A lysine on the first helix of a Roadblock/LAMTOR2 domain-containing protein from Methanomicrobiales stood out in the binding site, ringed by acidic and aromatic side chains of the starting antibody Fv. All structures and effects on binding described here were computed, and none was measured.

Target: MLKQILNKFLILHDVQAAIVIQENGEIIQSMKSGIMIKEELQEVIATIMLDSKKTAAQFGNASLSMVFVEFSDHFLILGPVMEEFYLVVIAKNTANIGQITYEMKKNQDAIVSLL

Starting Fv: VH: QVQLVQSGAEMKKPGSSVKVSCKASGGSFRKSTFDWVRQAPGQGLEWMGGIFVILDKTKYAEKFQGRLTITADRATNTAYMELSSLRFEDTAIYYCARDLFDPFSEVDETYWGQGTLVTVSS VL: DIVMTQSPLSLPVTPGEPASISCRSNQSLLDSDGYSFINWYLQRPGQSPQVLIYFNSKRAPGVPDRFSGSGSGTDFTLKISRVEAEDVGVYYCMQATVVSYTFGPGTKVDIK

Structure prediction before any mutation:
């Protein structure tokens, strides 16, 4: 069910993980290929999303849409799916970000229906 | 090592209820989906429903809605199904299947219990 | 409910030769992105089922490369490139696109 939707991300070129995570840091579901996810990632994601929401609030009640974090060889792409829940995609920096973000937005309602 | 052990065979009368257990060992119990699949004698497989343990969310096949209840007990690492208003056609082997995920390892796998025969007869 | 059919219902095979099992739905099984959520299972004699293929074409862990799945919409195929004696059993397709999920009737694979 939720794994099926997350598999749509894993078939995209250079995507290595798709994760649904709760605001309290608990990973609800993940799919991954060829990557190790450290436990500390949970706290880091929660901090990033909280601060990003605060930043968005400074621009006249704008809703947070997406957060991008680029490392030297990877992207971390985060987006809220509903209150308290985030979708996180981890990909190589050669991935098609536009395709990934399109799929994140397109599948948002389906993910919400399973939460 | 992950294992699923189901409760023993049951003999039931029409109109009664049966509760089948599926005890899981290995992996994080809450990071699991449990599905129930039955197989009538000489017949194929039939999906009945499932539970996503971490969110305590259930789904049921429409045909079982109203008489099937699926639960999970985190204290005993056991998933349950209870089927009420039993009929002769409910005679089947009932399987539990576990999809276990571990976000911090390479392994995502599906495991099956040994099956539980439920016989409904007068 | 979505009805799944399989062809053939009985498939005698010779070890070392290829085998192919067809699965069809009475409705198109495409989600909003054009994907079909089809699983394939093997039930060996006297055993519980096991998943071979999920997400139409993705092999479950530990499943040999000789198994492959394909198809879209209403027509799906499981192929075994070189049948082995251990491949005997009943093969089921299942659609997991629309709740209630439904299995095909099974294809019994036996050695000739």
């Amino acid at each position: 069910m939720l794994k099926q939707i997350l598999n749509k991300f894993l078939i995209l070129h250079d995507v290595q993980a798709a994760i649904v995570i709760q605001e309290n840091g608990e990973i609800i579901q993940s799919m991954k290929s060829g990557i190790m996810i450290k436990e500390e990632l949970q706290e880091v994601i929660a901090t990033i999303m909280l601060d990003s929401k605060k930043t968005a609030a400074q621009f006249g009640n704008a809703s947070l849409s997406m957060v991008f974090v680029e490392f030297s060889d990877h992207f971390l792409i985060l987006g809220p799916v509903m209150e308290e829940f985030y979708l996180v995609v981890i990909a190589k920096n050669t991935a098609n970000i536009g395709q990934i973000t399109y799929e994140m937005k397109k599948n948002q309602d389906a993910i919400v229906s399973l939460l | 090592q992950v294992q699923l052990v189901q409760s023993g065979a049951e003999m039931k009368k029409p109109g009664s209820s049966v509760k089948v257990s599926c005890k899981a060992s290995g992996g994080s119990f809450r990071k699991s989906t449990f599905d129930w699949v039955r197989q009538a004698p000489g017949q194929g497989l039939e999906w009945m429903g499932g539970i996503f343990v971490i969110l305590d969310k259930t789904k049921y096949a429409e045909k079982f809605q109203g008489r099937l209840t699926i639960t999970a007990d985190r204290a005993t690492n056991t998933a349950y199904m209870e089927l009420s208003s039993l009929r002769f056609e409910d005679t089947a082997i009932y399987y539990c299947a576990r999809d276990l995920f571990d976000p911090f390892s390479e392994v995502d796998e599906t495991y099956w219990g040994q099956g539980t025969l439920v016989t409904v007869s007068s | 409910d979505i009805v799944m059919t399989q062809s053939p219902l009985s498939l005698p095979v010779t070890p070392g030769e290829p085998a192919s099992i067809s699965c069809r739905s009475n409705q198109s099984l495409l989600d909003s992105d054009g994907y079909s959520f089809i699983n394939w299972y093997l039930q060996r004699p006297g055993q519980s089922p096991q998943v071979l293929i999920y997400f139409n074409s993705k092999r479950a862990p530990g499943v040999p490369d000789r198994f492959s799945g394909s198809g879209s919409g209403t027509d799906f195929t499981l192929k075994i490139s070189r049948v082995e004696a251990e491949d005997v059993g009943v093969y089921y397709c299942m659609q997991a696109t629309v709740v209630s999920y439904t299995f095909g009737p099974g294809t019994k694979v036996d050695i000739k």

Numbering is sequential along each chain. Antibody residues are marked HC (heavy chain) or LC (light chain), and unmarked residues belong to the target. The LC covered the helix bearing that lysine, K8, while the HC lay along E26 to K32 and reached M36 to Q42. Each step modified the incumbent, the best design up to that point.

## Step 1: HC F101N

HC F101, in CDR-H3, rested against I28 and Q29. The predicted verdict on HC F101N was improved binding, and the variant became the incumbent. The asparagine hydrogen-bonded to K3, while HC P103 gained a backbone hydrogen bond to K32. A small amide probably suited the nearby lysine better than a phenyl ring did.

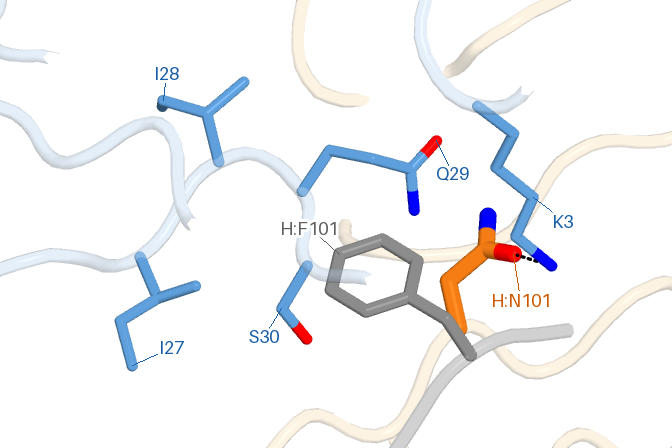
HC F101N is shown near K3, I28 and Q29, with the old side chain gray, the new one orange and target residues blue. Dashes in these pictures mark polar contacts in a single prediction; some don't hold up in repeat predictions, and the text doesn't count them.

## Step 2: LC F37W + LC V99T

LC F37, in CDR-L1, lay against Q4, whereas LC V99 had no lasting target contact. All told, the variant was predicted to bind about as well as the incumbent, which stayed. The larger tryptophan spanned Q4, N7 and K8, and the threonine made no stable contact. Covering more of the helix brought no evident net gain.

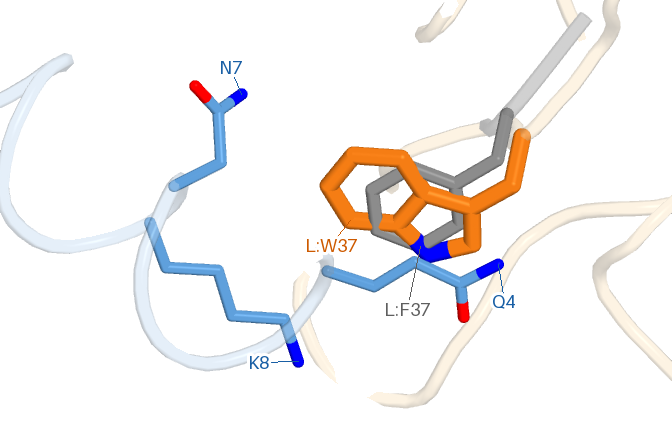
LC F37W is shown with Q4, N7 and K8.

## Step 3: HC P103R + LC Y101V

HC P103 touched I27 and made its backbone bond to K32, while LC Y101 grazed M1. Relative to the incumbent, the pair seemed to strongly disfavor complex formation in the model. The arginine formed a salt bridge with E39, but the backbone bond disappeared, as did the bond from HC N101 to K3. The valine had no stable contact. Losing proline's rigidity may have unsettled CDR-H3, although either substitution could have been responsible.

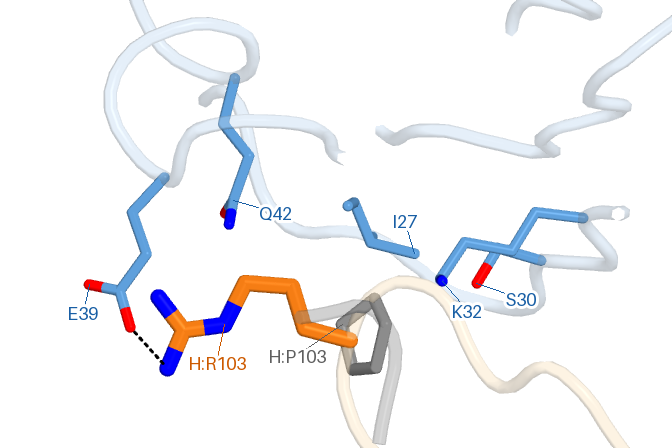
HC P103R is shown with I27, K32 and E39.

## Step 4: HC I54L + LC D33N

HC I54, in CDR-H2, lay against E26 and I28. LC D33 formed salt bridges with K8 and K106, despite the like charge of nearby E103. For this variant, the predicted strength of binding shrank. The leucine kept the same neighbors, and the asparagine touched K8 and hydrogen-bonded to N107. A neutral amide probably could not make up for the salt bridges, though the leucine may have shared the cost.

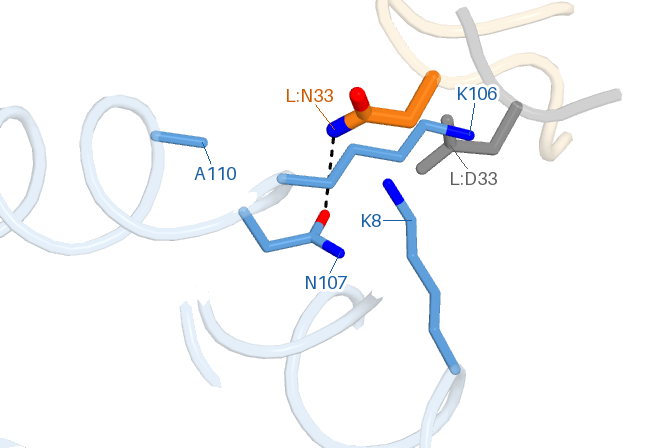
LC D33N is shown with K8, K106 and N107.

## Step 5: HC F104Y + HC E106I

HC F104 nestled among I27, I37, K38, E39 and Q42, and HC E106 touched M36. According to the prediction, this variant probably bound worse than the incumbent. The tyrosine hydrogen-bonded to Q42 but left I27 and I37, while the isoleucine stayed on M36. Accommodating the hydroxyl may have pulled the ring from its hydrophobic partners, but the two effects were not separated.

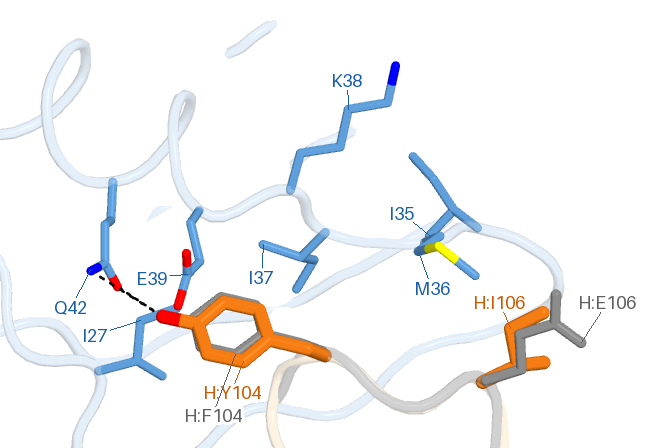
HC F104Y + HC E106I is shown with I27, M36, I37 and Q42.

## Step 6: HC I54L + LC D33K

The HC isoleucine on E26 and I28 again became leucine, and the LC aspartate bridging K8 and K106 became lysine. The computed verdict was worsened binding. The leucine retained only I28, and the new lysine merely brushed K8 and K106. Charge repulsion was a plausible cause, although HC I54L was common to this step and step 4.

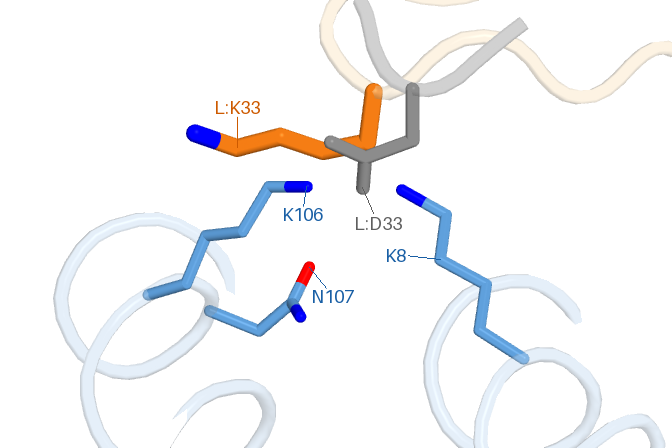
LC D33K is shown with K8, K106 and N107.

## Step 7: HC I54V + HC D108S

HC I54 contacted E26 and I28, while HC D108 was only marginally in reach of K3. All told, the variant was predicted to bind far more weakly. No reliable bound arrangement emerged, so contacts could not explain the loss. Shortening a hydrophobic side chain and removing an acid near a lysine could each have contributed.

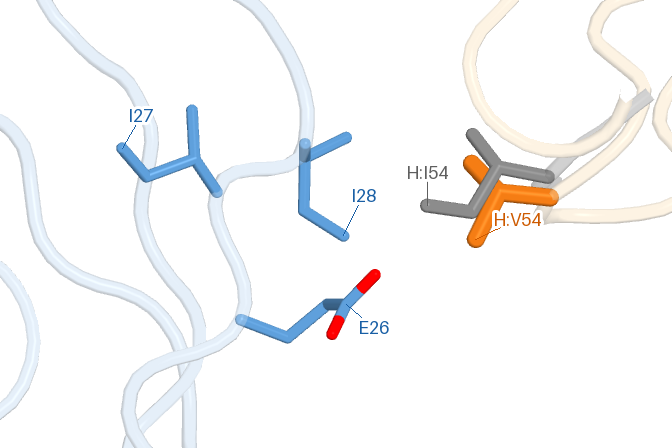
HC I54V is shown with E26, I27 and I28.

## Step 8: HC D99E

HC D99, in CDR-H3, scarcely reached K3. Relative to the incumbent, HC D99E seemed to disfavor the modelled complex. The longer glutamate did form a salt bridge with K3, so the contacts left the result unexplained. An ion pair need not repay the cost of stripping water from its charges and immobilizing a flexible side chain.

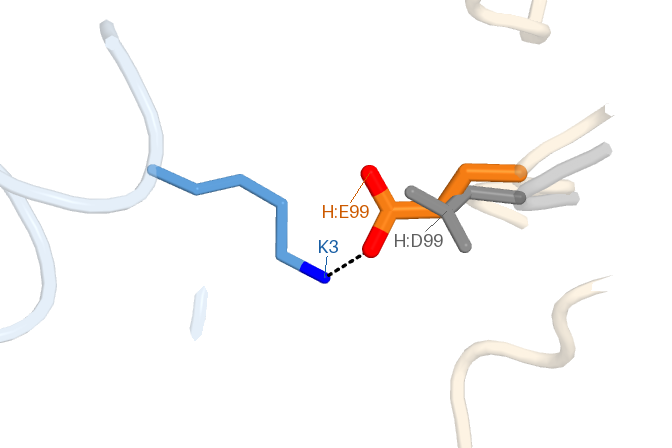
HC D99E is shown with K3.

## Step 9: LC F37W + LC T97S

LC F37 lay on Q4, which LC T97 in CDR-L3 only skimmed. For this variant, the predicted strength of binding grew, and it became the incumbent. The tryptophan touched Q4 and I11, while the serine had no lasting contact. Hydrophobic contact with I11, absent in step 2, may have helped. Because the same tryptophan had brought no gain with a different partner, the credit belonged to the pair.

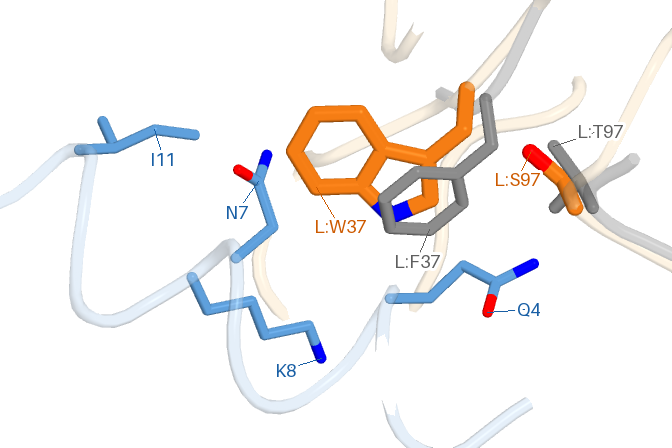
LC F37W + LC T97S is shown with Q4, N7, K8 and I11.

## Step 10: HC F104W + LC K58R

HC F104 occupied its niche between I27 and residues I37 to Q42, and LC K58, in CDR-L2, lightly touched M31 and K32. In the model, this variant probably bound much worse than the incumbent. The arginine reached L10 and hydrogen-bonded to N7 and the K32 backbone. However, HC W104 did not keep I27, and LC W37 lost I11. The new polar bonds may have counted for less than the lost hydrophobic packing.

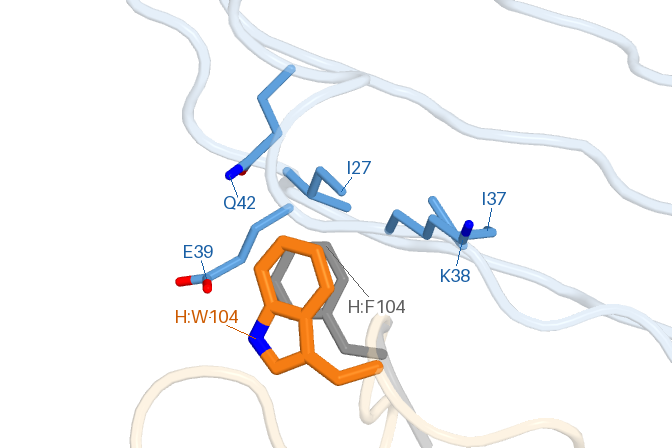
HC F104W is shown with I27, I37, K38, E39 and Q42.

## Step 11: HC F104W + LC S100T

The same HC phenylalanine was replaced, together with LC S100, which had no persistent target contact. The predicted verdict was worsened binding. The tryptophan retained all the phenylalanine's neighbors, the threonine stayed uninvolved, and HC F52 lost Q29. These contacts explained little, though the bulkier ring may have fitted less comfortably.

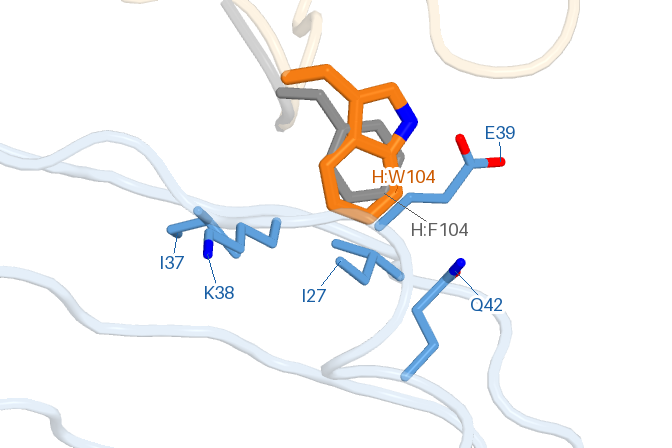
HC F104W is shown among I27, I37, K38, E39 and Q42.

## Step 12: HC K57R + HC L100P

HC K57 hydrogen-bonded to the backbone of the terminal L115, while HC L100 had no regular target partner. All told, the variant was expected to bind far more weakly. The model found no convincing placement for it, leaving the cause uncertain. Proline restricts the backbone and might have distorted CDR-H3 just before HC N101, but the arginine could not be excluded.

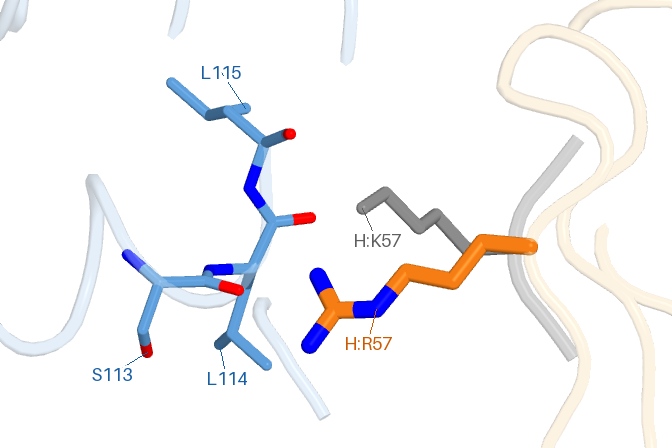
HC K57R is shown near S113, L114 and L115, with the variant superimposed on the incumbent's pose.

## Step 13: HC F104W + LC I38L

HC F104 sat in its usual niche, and LC I38 made no sustained target contact. Relative to the incumbent, the pair seemed to heavily disfavor the computed complex. The antibody shifted, HC W104 kept only K38, and HC K31 lost its bond to the I27 backbone. The leucine still had no target partner. The larger ring, or altered packing within the LC, may have displaced the interface.

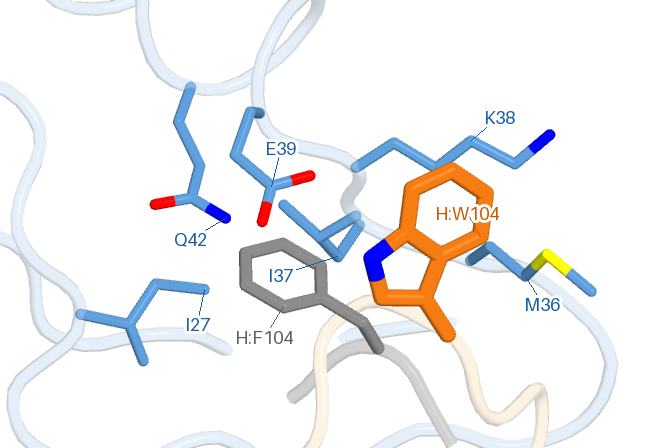
HC F104W is shown with I27, I37, K38 and Q42.

## Step 14: LC V99T

LC V99, in CDR-L3, did not stably engage the target. For LC V99T, the predicted strength of binding persisted essentially unchanged, and the incumbent stayed. Threonine did not engage the target either. Its similar size and shape probably made the exchange easy to tolerate.

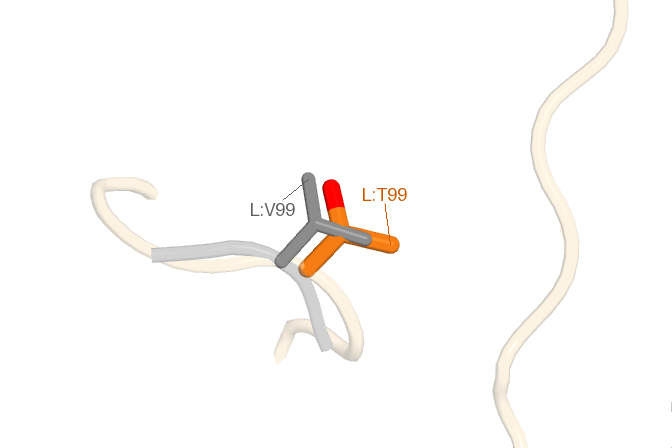
LC V99T is shown with no target residue close enough to draw.

## Step 15: HC F104W + LC V99T

This step exchanged both the well-packed HC F104 and the unengaged LC V99. By prediction, the variant probably bound far worse than the incumbent. HC W104 kept the phenylalanine's neighbors and the threonine gained none, but LC W37 lost I11. Since LC V99T alone had been neutral, the HC tryptophan was the likely cause. Touching the same residues apparently did not guarantee the same fit.

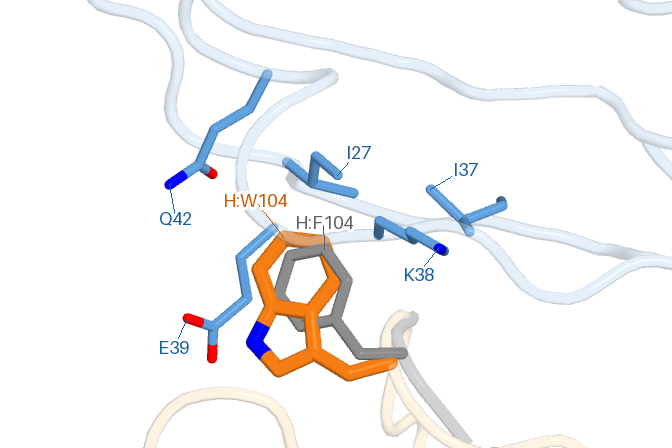
HC F104W is shown beside I27, I37, K38, E39 and Q42.

## Step 16: HC F104W + HC V107I

HC F104, with its contacts including I27 and I37, was changed alongside HC V107, which had no stable target contact. The modelled verdict was greatly worsened binding. The tryptophan missed I37, and the isoleucine gained no partner. HC N101 moved from K3 to Q29 and the I28 backbone, HC P103 lost its bond to K32, and LC W37 lost I11. Added bulk may have rearranged CDR-H3.

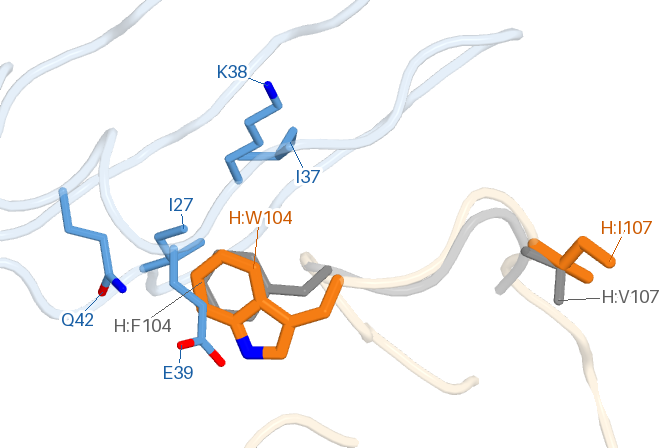
HC F104W is shown against I27, I37, K38, E39 and Q42.

## Step 17: LC L29P + LC K58S

LC L29, in CDR-L1, had no lasting target contact, and LC K58 only grazed M31 and K32. All told, the variant was predicted to bind more strongly, and it became the incumbent. Neither new residue held a target contact. Instead, LC W37 gained a hydrogen bond to the Q4 backbone and LC Y101 one to Q4, while HC K57 lost its bond to L115. Proline may have preorganized CDR-L1, or serine may have relieved repulsion near K32, but neither was tested alone.

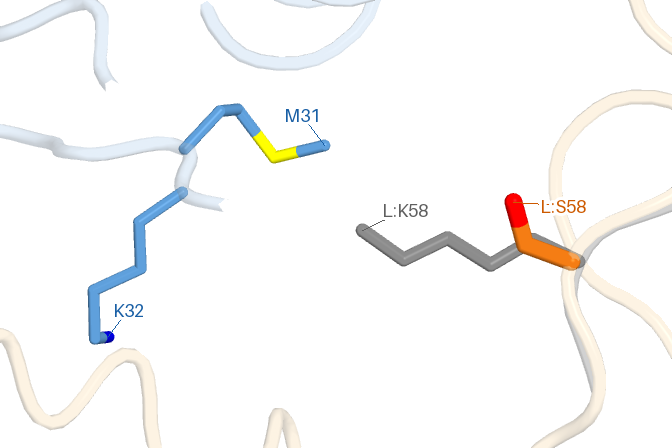
LC K58S is shown with M31 and K32.

## The resulting design

The best design overall carried HC F101N + LC L29P + LC F37W + LC K58S + LC T97S, and its predicted binding was far better than that of the starting Fv.

Final Fv: VH: QVQLVQSGAEMKKPGSSVKVSCKASGGSFRKSTFDWVRQAPGQGLEWMGGIFVILDKTKYAEKFQGRLTITADRATNTAYMELSSLRFEDTAIYYCARDLNDPFSEVDETYWGQGTLVTVSS VL: DIVMTQSPLSLPVTPGEPASISCRSNQSPLDSDGYSWINWYLQRPGQSPQVLIYFNSSRAPGVPDRFSGSGSGTDFTLKISRVEAEDVGVYYCMQASVVSYTFGPGTKVDIK

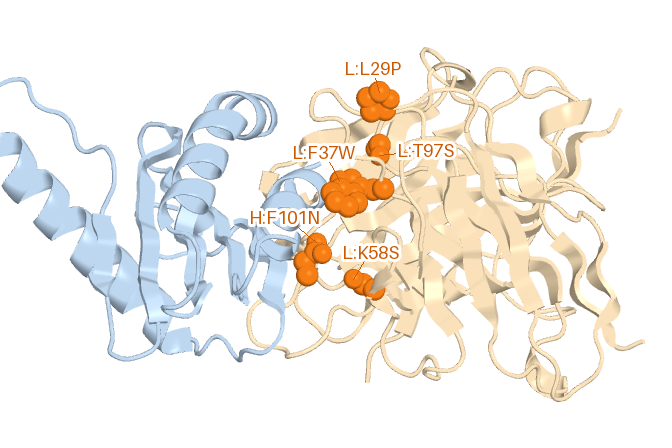
The final complex is shown with the target pale blue, the antibody pale orange and the substituted side chains as orange spheres.

## What the target favored

On the first helix, the predictions favored a small amide at HC 101 facing K3. The best design also placed aromatics at LC 35, 37, 55 and 101 along Q4, N7, K8 and I11, with acids at LC 31 and 33 meeting K8 and, for the latter, K106. Its proline at LC 29 and serines at LC 58 and 97 were favored only in combinations, and any benefit was probably indirect.

Across the rest of the site, the favored arrangement kept HC R30 paired with E26 and hydrophobic HC F52, HC I54 and HC L55 over I28. It also retained HC P103, backbone bonds from CDR-H3 to K32, and phenylalanine at HC 104 against I27 and I37.

The predictions argued most consistently against enlarging HC F104. They also disfavored glutamate at HC 99 and, within paired substitutions, removal of the LC D33 charge, replacement of HC I54 or HC P103, and proline at HC 100. In these models, an extra salt bridge or hydrogen bond was no assurance of tighter binding, particularly when existing packing or backbone bonds were lost.